Student: The target is a DHHA1 domain-containing protein from Verrucomicrobiota, possibly just one domain of it. The site spans its N-terminal strands and a helix, and the binder is an antibody Fv.

Target sequence: MVAVFFEELPDGKVRVSMRSKNEKVNVCAICEKFGGGGHVLAAGARVRGTLAEVEKKVLEEVRDIVGRNS

Starting design: VH: QVQLVQSGAEVKKPGSSVKVSCKASGGSSSNYAISWVRQAPGQGLEWMGGIIVKYGTANYAQKFQGRVTITADESTSTAYMELSSLRSEDTAVYYCARLSKYVLVGDDITLYIPHIWGQGTTVTVSS VL: QSALTQPASVSASPGQSITISCTGTSSDVDIDLGVSWYQQHPGKAPKLLIFDFDMRASGVSHRFSGSKSGNTASLTISGLQAEDEADYYCASFDSNRNPVFGTGTKVTVL

This is the structural model for those sequences.
Amino acid sequence: MVAVFFEELPDGKVRVSMRSKNEKVNVCAICEKFGGGGHVLAAGARVRGTLAEVEKKVLEEVRDIVGRNS
Amino acid sequence: QVQLVQSGAEVKKPGSSVKVSCKASGGSSSNYAISWVRQAPGQGLEWMGGIIVKYGTANYAQKFQGRVTITADESTSTAYMELSSLRSEDTAVYYCARLSKYVLVGDDITLYIPHIWGQGTTVTVSS
Amino acid sequence: QSALTQPASVSASPGQSITISCTGTSSDVDIDLGVSWYQQHPGKAPKLLIFDFDMRASGVSHRFSGSKSGNTASLTISGLQAEDEADYYCASFDSNRNPVFGTGTKVTVL
Repeated sequence: MVAVFFEELPDGKVRVSMRSKNEKVNVCAICEKFGGGGHVLAAGARVRGTLAEVEKKVLEEVRDIVGRNS
Repeated sequence: QVQLVQSGAEVKKPGSSVKVSCKASGGSSSNYAISWVRQAPGQGLEWMGGIIVKYGTANYAQKFQGRVTITADESTSTAYMELSSLRSEDTAVYYCARLSKYVLVGDDITLYIPHIWGQGTTVTVSS
Repeated sequence: QSALTQPASVSASPGQSITISCTGTSSDVDIDLGVSWYQQHPGKAPKLLIFDFDMRASGVSHRFSGSKSGNTASLTISGLQAEDEADYYCASFDSNRNPVFGTGTKVTVL
């Protein structure tokens, strides 16, 4: 299970914060796809776009990876 | 940057109604959600209800059901909270808060966390 | 409805560390959904410090940290400063996933 938090920022970006609640999912690797990084279990990215655009792109990627890591 | 600006202070008599506005600026207006939270003098924070602005769907805390109406006008990016049948114990500061989305992927759960707060609106109810 | 219980007050001297607890009841609140922490100075709106037990919101000092053990979440303020004197609230969610705020803690810097 992965938790994702979305914060709108002043500069037209969205801060995405991720935490893996399952040690099998590497959230740093996910955030790197969006220009971010961090630790294997807790990572973030600042993604350019509207809140709706960023939510869609990020959640699609996270859902895909969570579904594949079995 | 998202900012929430609320309408000014109100002094009301028991039995009347008050309607507080909360205007959002500086951020994306689509698919956002607003909560209303009040704080009586010297007391803690109390959630009253909320609305998902795009859909106009409101929900209310049981304590306020029947007395509170929460609405929104998407075209002006403004949410409203109206509290009727006012009593002295309704004297409080009323806050709006824009919610940030918190998604638990895998459990298919979406939660909304109060994040950006308006400055508060003082409502005083006195006879 | 005291679904999230906090100590009424905590005090310490500048430079010390304090910890504020937030304990849920099992029937009305599920802290496993996450706990947030808010700071409120007198006359000001609450400010989000921490979400999901230990994740800092943008711009929040690393002196603020959070943790969870069992049915209790904790906020720790290290290197206590005069500006930290404020009220602190935890928050989580009820069974309908609506926000629930804790009883609040007044922090006094001696």

Tutor: All structures and binding effects here are predicted by computation, not measured. Numbering runs sequentially along each chain; binder residues carry VH or VL, and the rest are the target's. In CDR-H3, VH K101, VH V103 and VH V105 pair backbone to backbone with target F6, V4 and V2, while CDR-L2 meets R15 and R19. Each variant is made from, and compared with, the best design so far, the incumbent.

Student: VH L104 rests on target A3, and VL D54 forms a salt bridge with R19. What's the binding outcome of VH L104Y with VL D54R?

Tutor: A predicted reduction. The tyrosine reaches M1 as well as A3, but the arginine puts a positive charge beside R19. Repulsion replacing attraction is the likely cause, though this variant cannot separate the mutations.

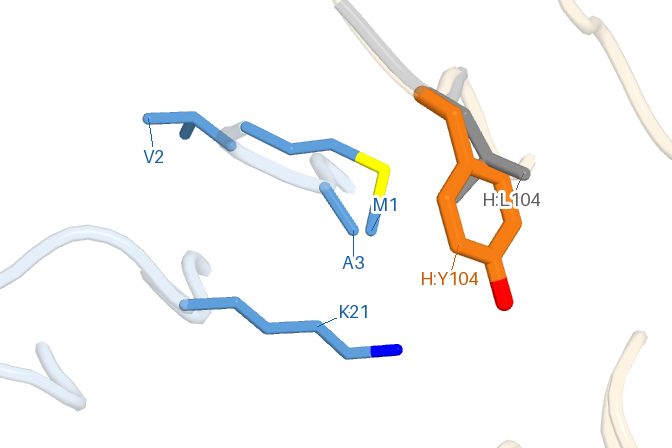
VH L104Y near target M1, V2, A3 and K21, with the old side chain gray, the new one orange and target residues blue. Here and below, any dashes link polar atoms that lie close in one sampled model; a bond that most other predictions lack is treated as absent in the text.

Student: VL F51, in the framework, lies against F5 and S17. Does VL F51D represent an improvement?

Tutor: No, a large predicted regression. Aspartate still meets F5 but leaves S17, and VH Y102 and VH I113 both lose F5. A charge probably disrupts the hydrophobic cluster around that ring.

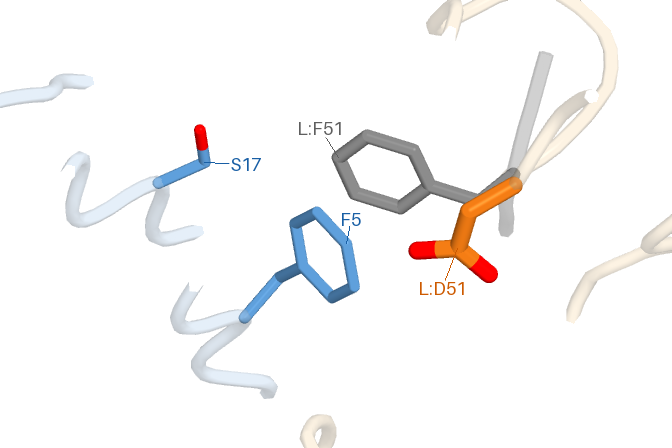
VL F51D with target F5 and S17.

Student: VL S58 has a backbone hydrogen bond to E7 and touches R15. Does VL S58G make the Fv bind better?

Tutor: No, predicted binding stays about the same, so serine stays. Glycine only grazes R15, and the E7 bond disappears, as does the bond from VL R56 to R15. These contacts appear dispensable, or are offset by a new bond from VH S28 to E8.

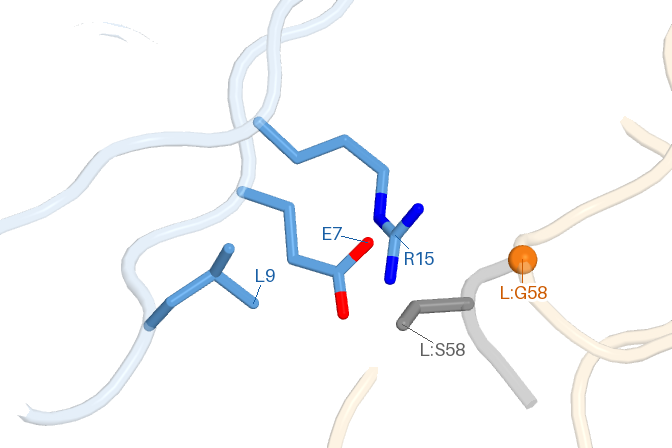
VL S58G with target E7, L9 and R15.

Student: VH S100 sits against F5. Gain, loss or no change from VH S100F?

Tutor: A predicted loss. Phenylalanine touches both F5 and F6, so the contacts don't explain it. The ring may be too bulky so near the paired backbones.

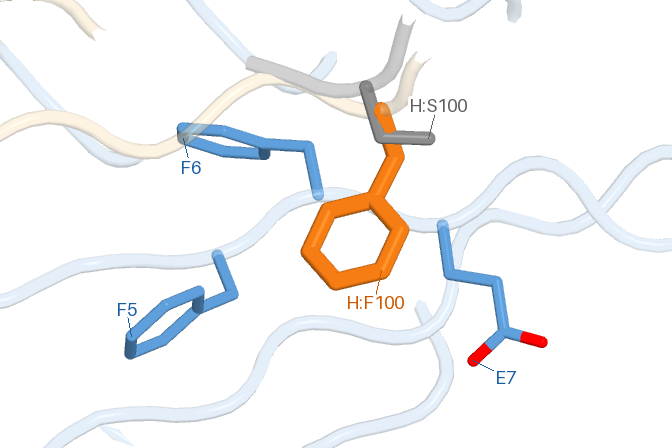
VH S100F with target F5, F6 and E7.

Student: VH Y102 covers A3 and F5, while VH V105 bonds to V2 and meets helix residues V62, R63 and V66. How does VH Y102D with VH V105I compare with the incumbent?

Tutor: It is predicted to bind far more weakly. Isoleucine keeps the valine's contacts and adds packing against V2, whereas aspartate loses A3. Charge beside F5 is a plausible cause, but neither mutation is tested alone.

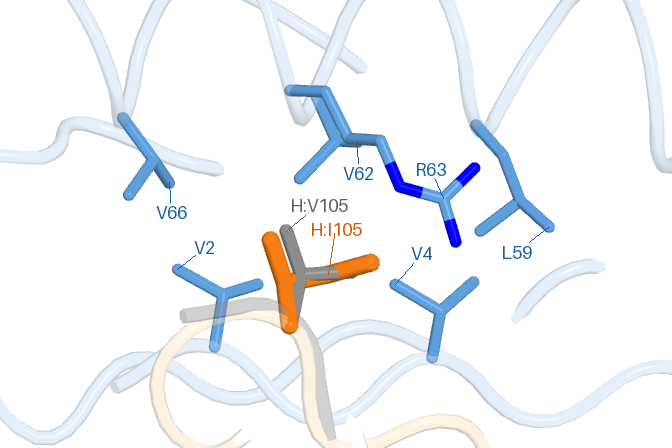
VH V105I with target V2, V62, R63 and V66.

Student: Back to VH L104, which contacts A3. What's the outcome of VH L104P?

Tutor: A large predicted reduction, with no reliable bound arrangement to inspect. Both neighbors pair with the target's backbone, and a proline between them may distort that stretch.

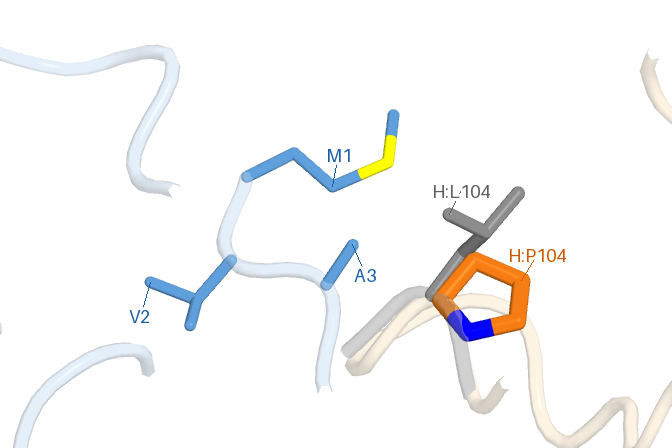
VH L104P with target M1, V2 and A3.

Student: VH G27, in CDR-H1, just brushes E8. Is VH G27W an improvement?

Tutor: No, modelled binding is neither better nor worse, and glycine is kept. Tryptophan also only brushes E8, suggesting that this peripheral position offers a big ring little to grip.

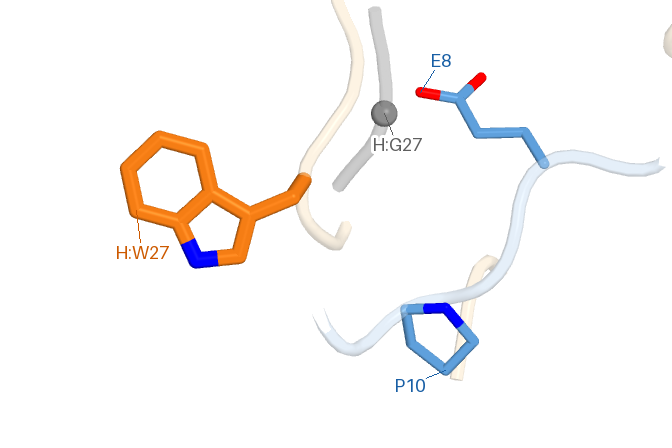
VH G27W with target E8 and P10.

Student: VH K101 pairs with the F6 backbone and forms a salt bridge with E55. Does VH K101Y make binding better?

Tutor: No, it is predicted to bind much worse. The complex is too uncertain to read contacts from. Perhaps a large, rigid ring cannot fit between the target's strand and helix.

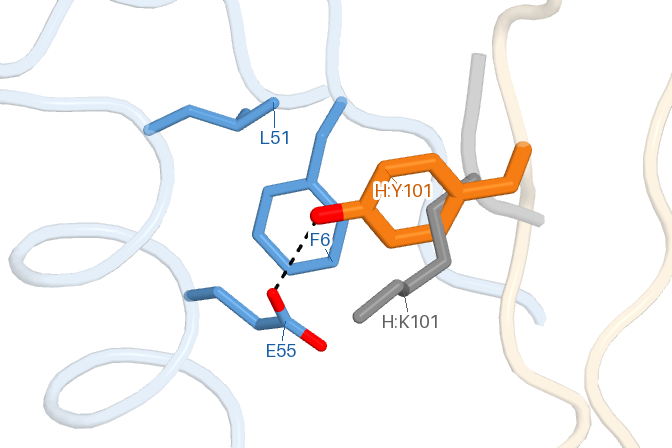
VH K101Y with target F6, L51 and E55.

Student: Take VH Y102 on A3 and F5 again, and VH V105 on V2 and the helix. Gain, loss or no change from VH Y102R with VH V105I?

Tutor: A large predicted loss. Arginine makes only glancing contact with A3, V4 and F5, while isoleucine sits as before. This nonpolar patch may dislike either charge, although the isoleucine shared by both variants could also be responsible.

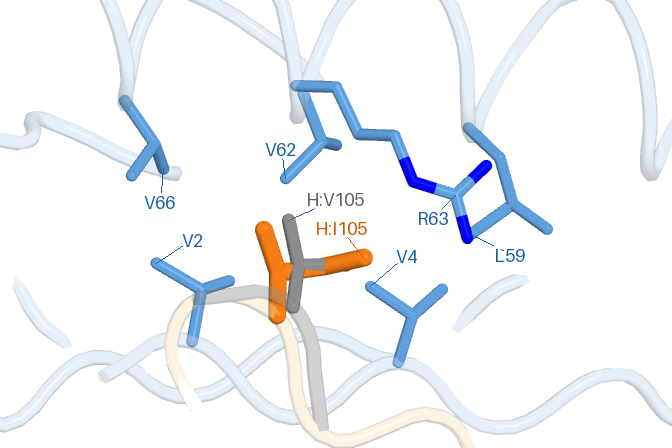
VH V105I amid target V2, V4, L59, V62, R63 and V66.

Student: VH V103 pairs with V4 and leans on L59. Describe how VH V103T binds compared with the incumbent.

Tutor: Far more weakly, by prediction, and without a dependable placement on the target. Threonine is nearly valine's shape, so the likely problem is burying a hydroxyl among hydrophobic side chains.

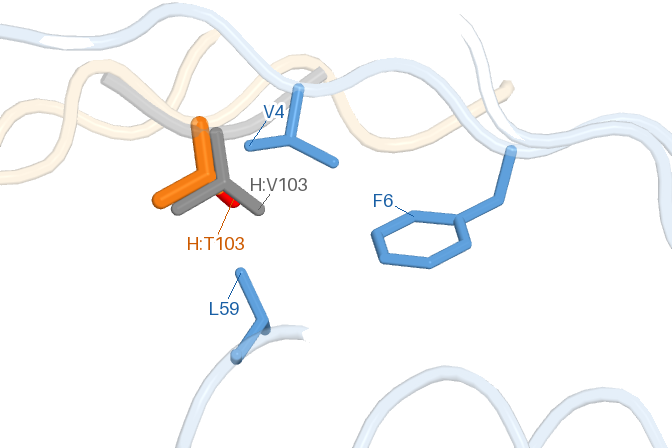
VH V103T with target V4, F6 and L59.

Student: For that same valine against L59, what's the outcome of VH V103L?

Tutor: A predicted reduction, though milder than with threonine. Leucine keeps the V4 bond and L59 contact and adds F6. The contacts show no defect, but the space may suit a compact, beta-branched residue that favors a strand conformation.

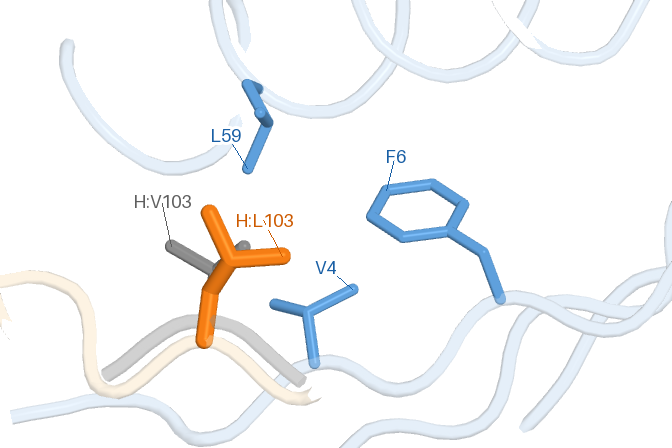
VH V103L with target V4, F6 and L59.

Student: VL D54 has its salt bridge with R19. Does VL D54E represent an improvement?

Tutor: No, computed binding is about level, so aspartate remains. Glutamate preserves the bridge and lies against R19, and VL M55 picks up A42. Charge seems to matter more than length here.

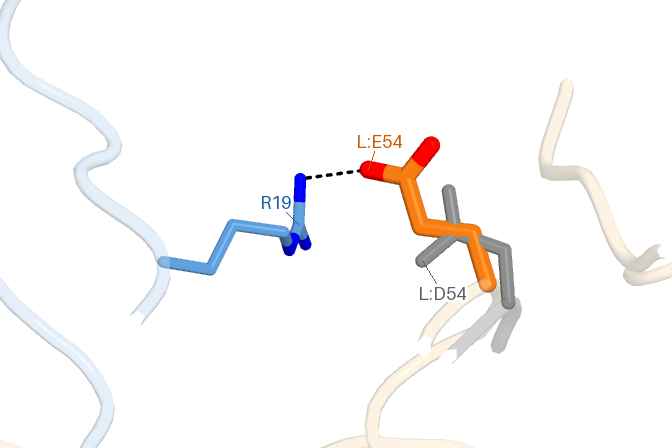
VL D54E with target R19.

Student: VH K101 engages F6 and E55, while VL M55 skims S17, M18 and R19. Does VH K101V with VL M55Q bind better?

Tutor: No, it is expected to bind worse. Valine keeps the backbone bond and packs against F6 but gives up E55. Glutamine settles against R19, while VL D52 loses its backbone bond to that residue. The new packing may not repay those losses, but the blame cannot be assigned to either mutation.

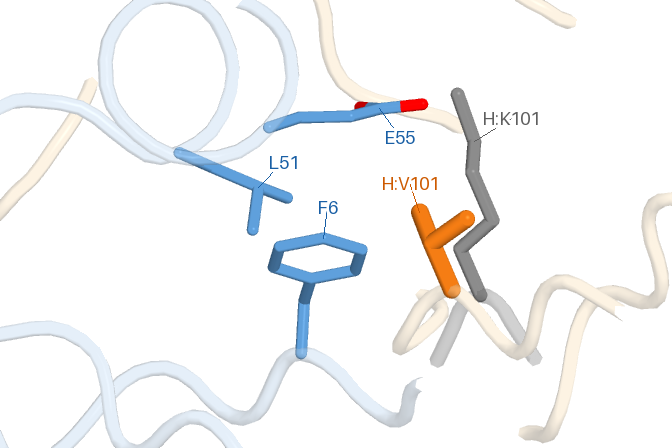
VH K101V with target F6, L51 and E55.

Student: VH L104 still rests on A3. Gain, loss or no change from VH L104Y alone?

Tutor: A predicted gain, making this the incumbent. Tyrosine spans M1 and A3, and VH Y102 adds contact with V4. The broader ring probably covers the start of the strand better. This also points to VL D54R as the liability in the earlier pair.

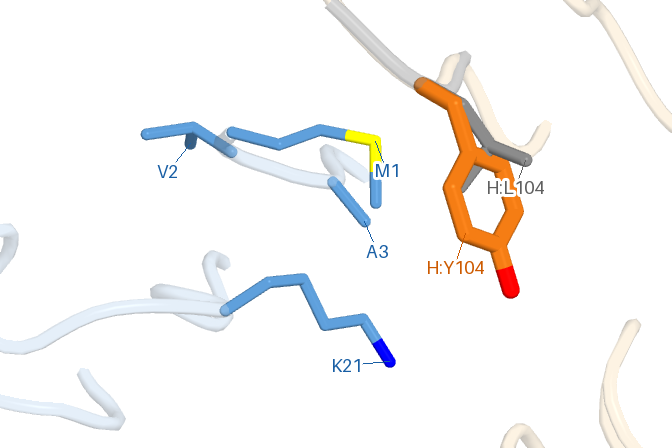
VH L104Y with target M1, V2, A3 and K21.

Student: VH S100 touches F5, and VH Y102 now covers A3, V4 and F5. How does VH S100F with VH Y102W compare with the new incumbent?

Tutor: It is predicted to bind far more weakly, and no trustworthy complex emerges. VH S100F was already unfavorable alone, and another enlarged ring may worsen crowding around F5.

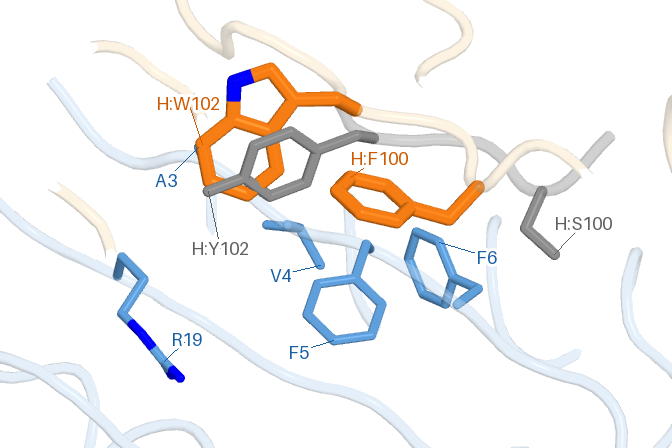
VH Y102W and VH S100F with target A3, V4, F5, F6 and R19.

Student: VH S30 hardly reaches A52, and VL D54 bridges to R19. What's the outcome of VH S30D with VL D54Y?

Tutor: A large predicted reduction. The new aspartate touches A52 and hydrogen-bonds to its backbone, but the tyrosine meets R19 without a salt bridge. VL D52 also loses its backbone bond to R19 and a salt bridge with K21, and VH Y104 leaves M1. Weakened charge pairing is the likelier cause, though VH S30D is not tested separately.

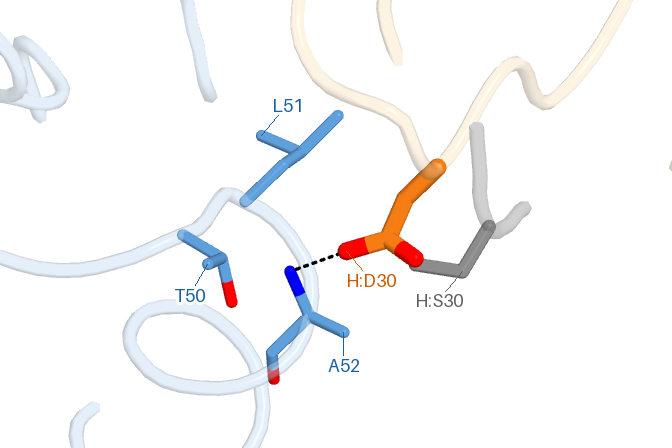
VH S30D with target T50, L51 and A52.

Student: VH K101 still has its F6 backbone bond and E55 salt bridge. Is VH K101P an improvement?

Tutor: Yes, a predicted improvement, and it joins VH L104Y in the incumbent. Proline nestles against F6 and L51 and keeps the backbone bond, presumably through its carbonyl, since it has no amide hydrogen. VH S100 gains a hydrogen bond to the F6 backbone. The small ring may fill a hydrophobic recess while stiffening the loop. Evidently the E55 bridge is not essential, so its loss alone would not explain the tyrosine and valine variants here.

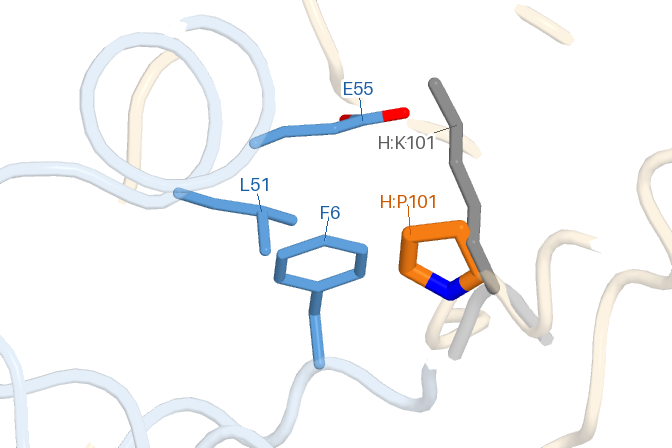
VH K101P with target F6, L51 and E55.

Student: VH Y102 lies over A3, V4 and F5, and VH H115 touches E7. Does VH Y102L with VH H115Y make binding better?

Tutor: Yes, predicted binding goes up, and both are kept. Leucine retains only F5, while the new tyrosine keeps the E7 contact and adds a hydrogen bond to it. That bond may help, and leucine may be enough to cover F5, but the credit belongs to the pair.

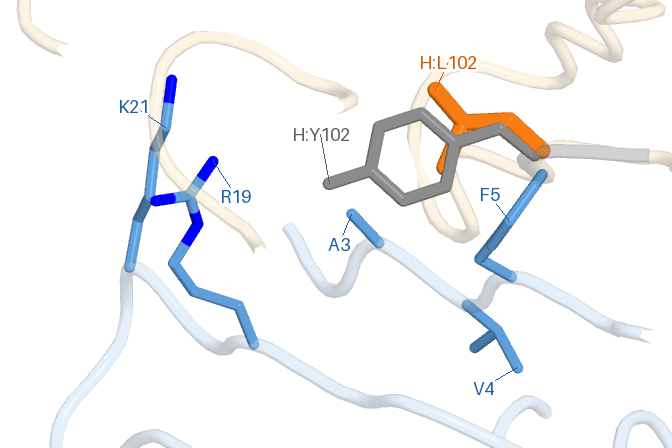
VH Y102L with target A3, V4, F5, R19 and K21.

Student: Which design is best overall?

Tutor: The one carrying VH K101P, VH Y102L, VH L104Y and VH H115Y, with VL unchanged. It is predicted to bind far better than the start, and its interface is modelled with confidence.

Final design: VH: QVQLVQSGAEVKKPGSSVKVSCKASGGSSSNYAISWVRQAPGQGLEWMGGIIVKYGTANYAQKFQGRVTITADESTSTAYMELSSLRSEDTAVYYCARLSPLVYVGDDITLYIPYIWGQGTTVTVSS VL: QSALTQPASVSASPGQSITISCTGTSSDVDIDLGVSWYQQHPGKAPKLLIFDFDMRASGVSHRFSGSKSGNTASLTISGLQAEDEADYYCASFDSNRNPVFGTGTKVTVL

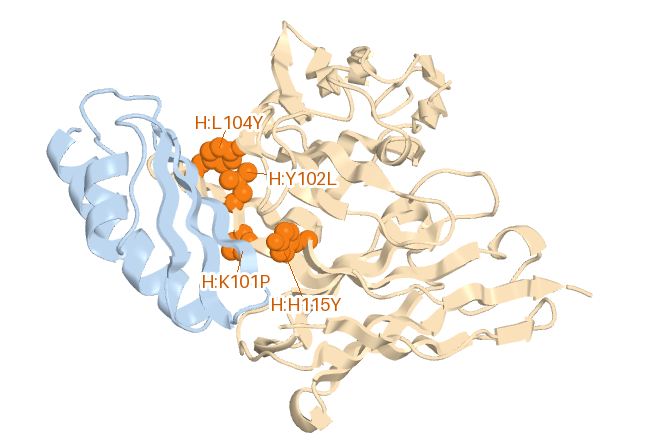
The whole final complex, with the target pale blue, the binder pale orange and side chains that differ from the start as orange spheres.

Student: So what does this target want from a binder?

Tutor: The predictions favor a CDR-H3 that pairs with the backbone of V2, V4 and F6 and turns compact hydrophobic residues toward the helix: proline at VH 101 and valine at VH 103, with valine retained at VH 105. They favor tyrosine at VH 104 over M1 and A3, a small serine at VH 100, and a nonpolar surround for F5 from VH L102, VH I113, VL L48 and VL F51.

Around that core, the favored design sets VL D52 and an acidic residue at VL 54 against R19, VH R98 against E8, and VH Y115 in a hydrogen bond with E7.

The predictions argue against charge in the cluster around F5, aromatic bulk at VH 100 or VH 101, a polar or larger residue at VH 103, proline at VH 104, and probably removing the negative charge at VL 54. Extra contacts alone do not guarantee better predicted binding; each side chain has to suit its position in shape and polarity.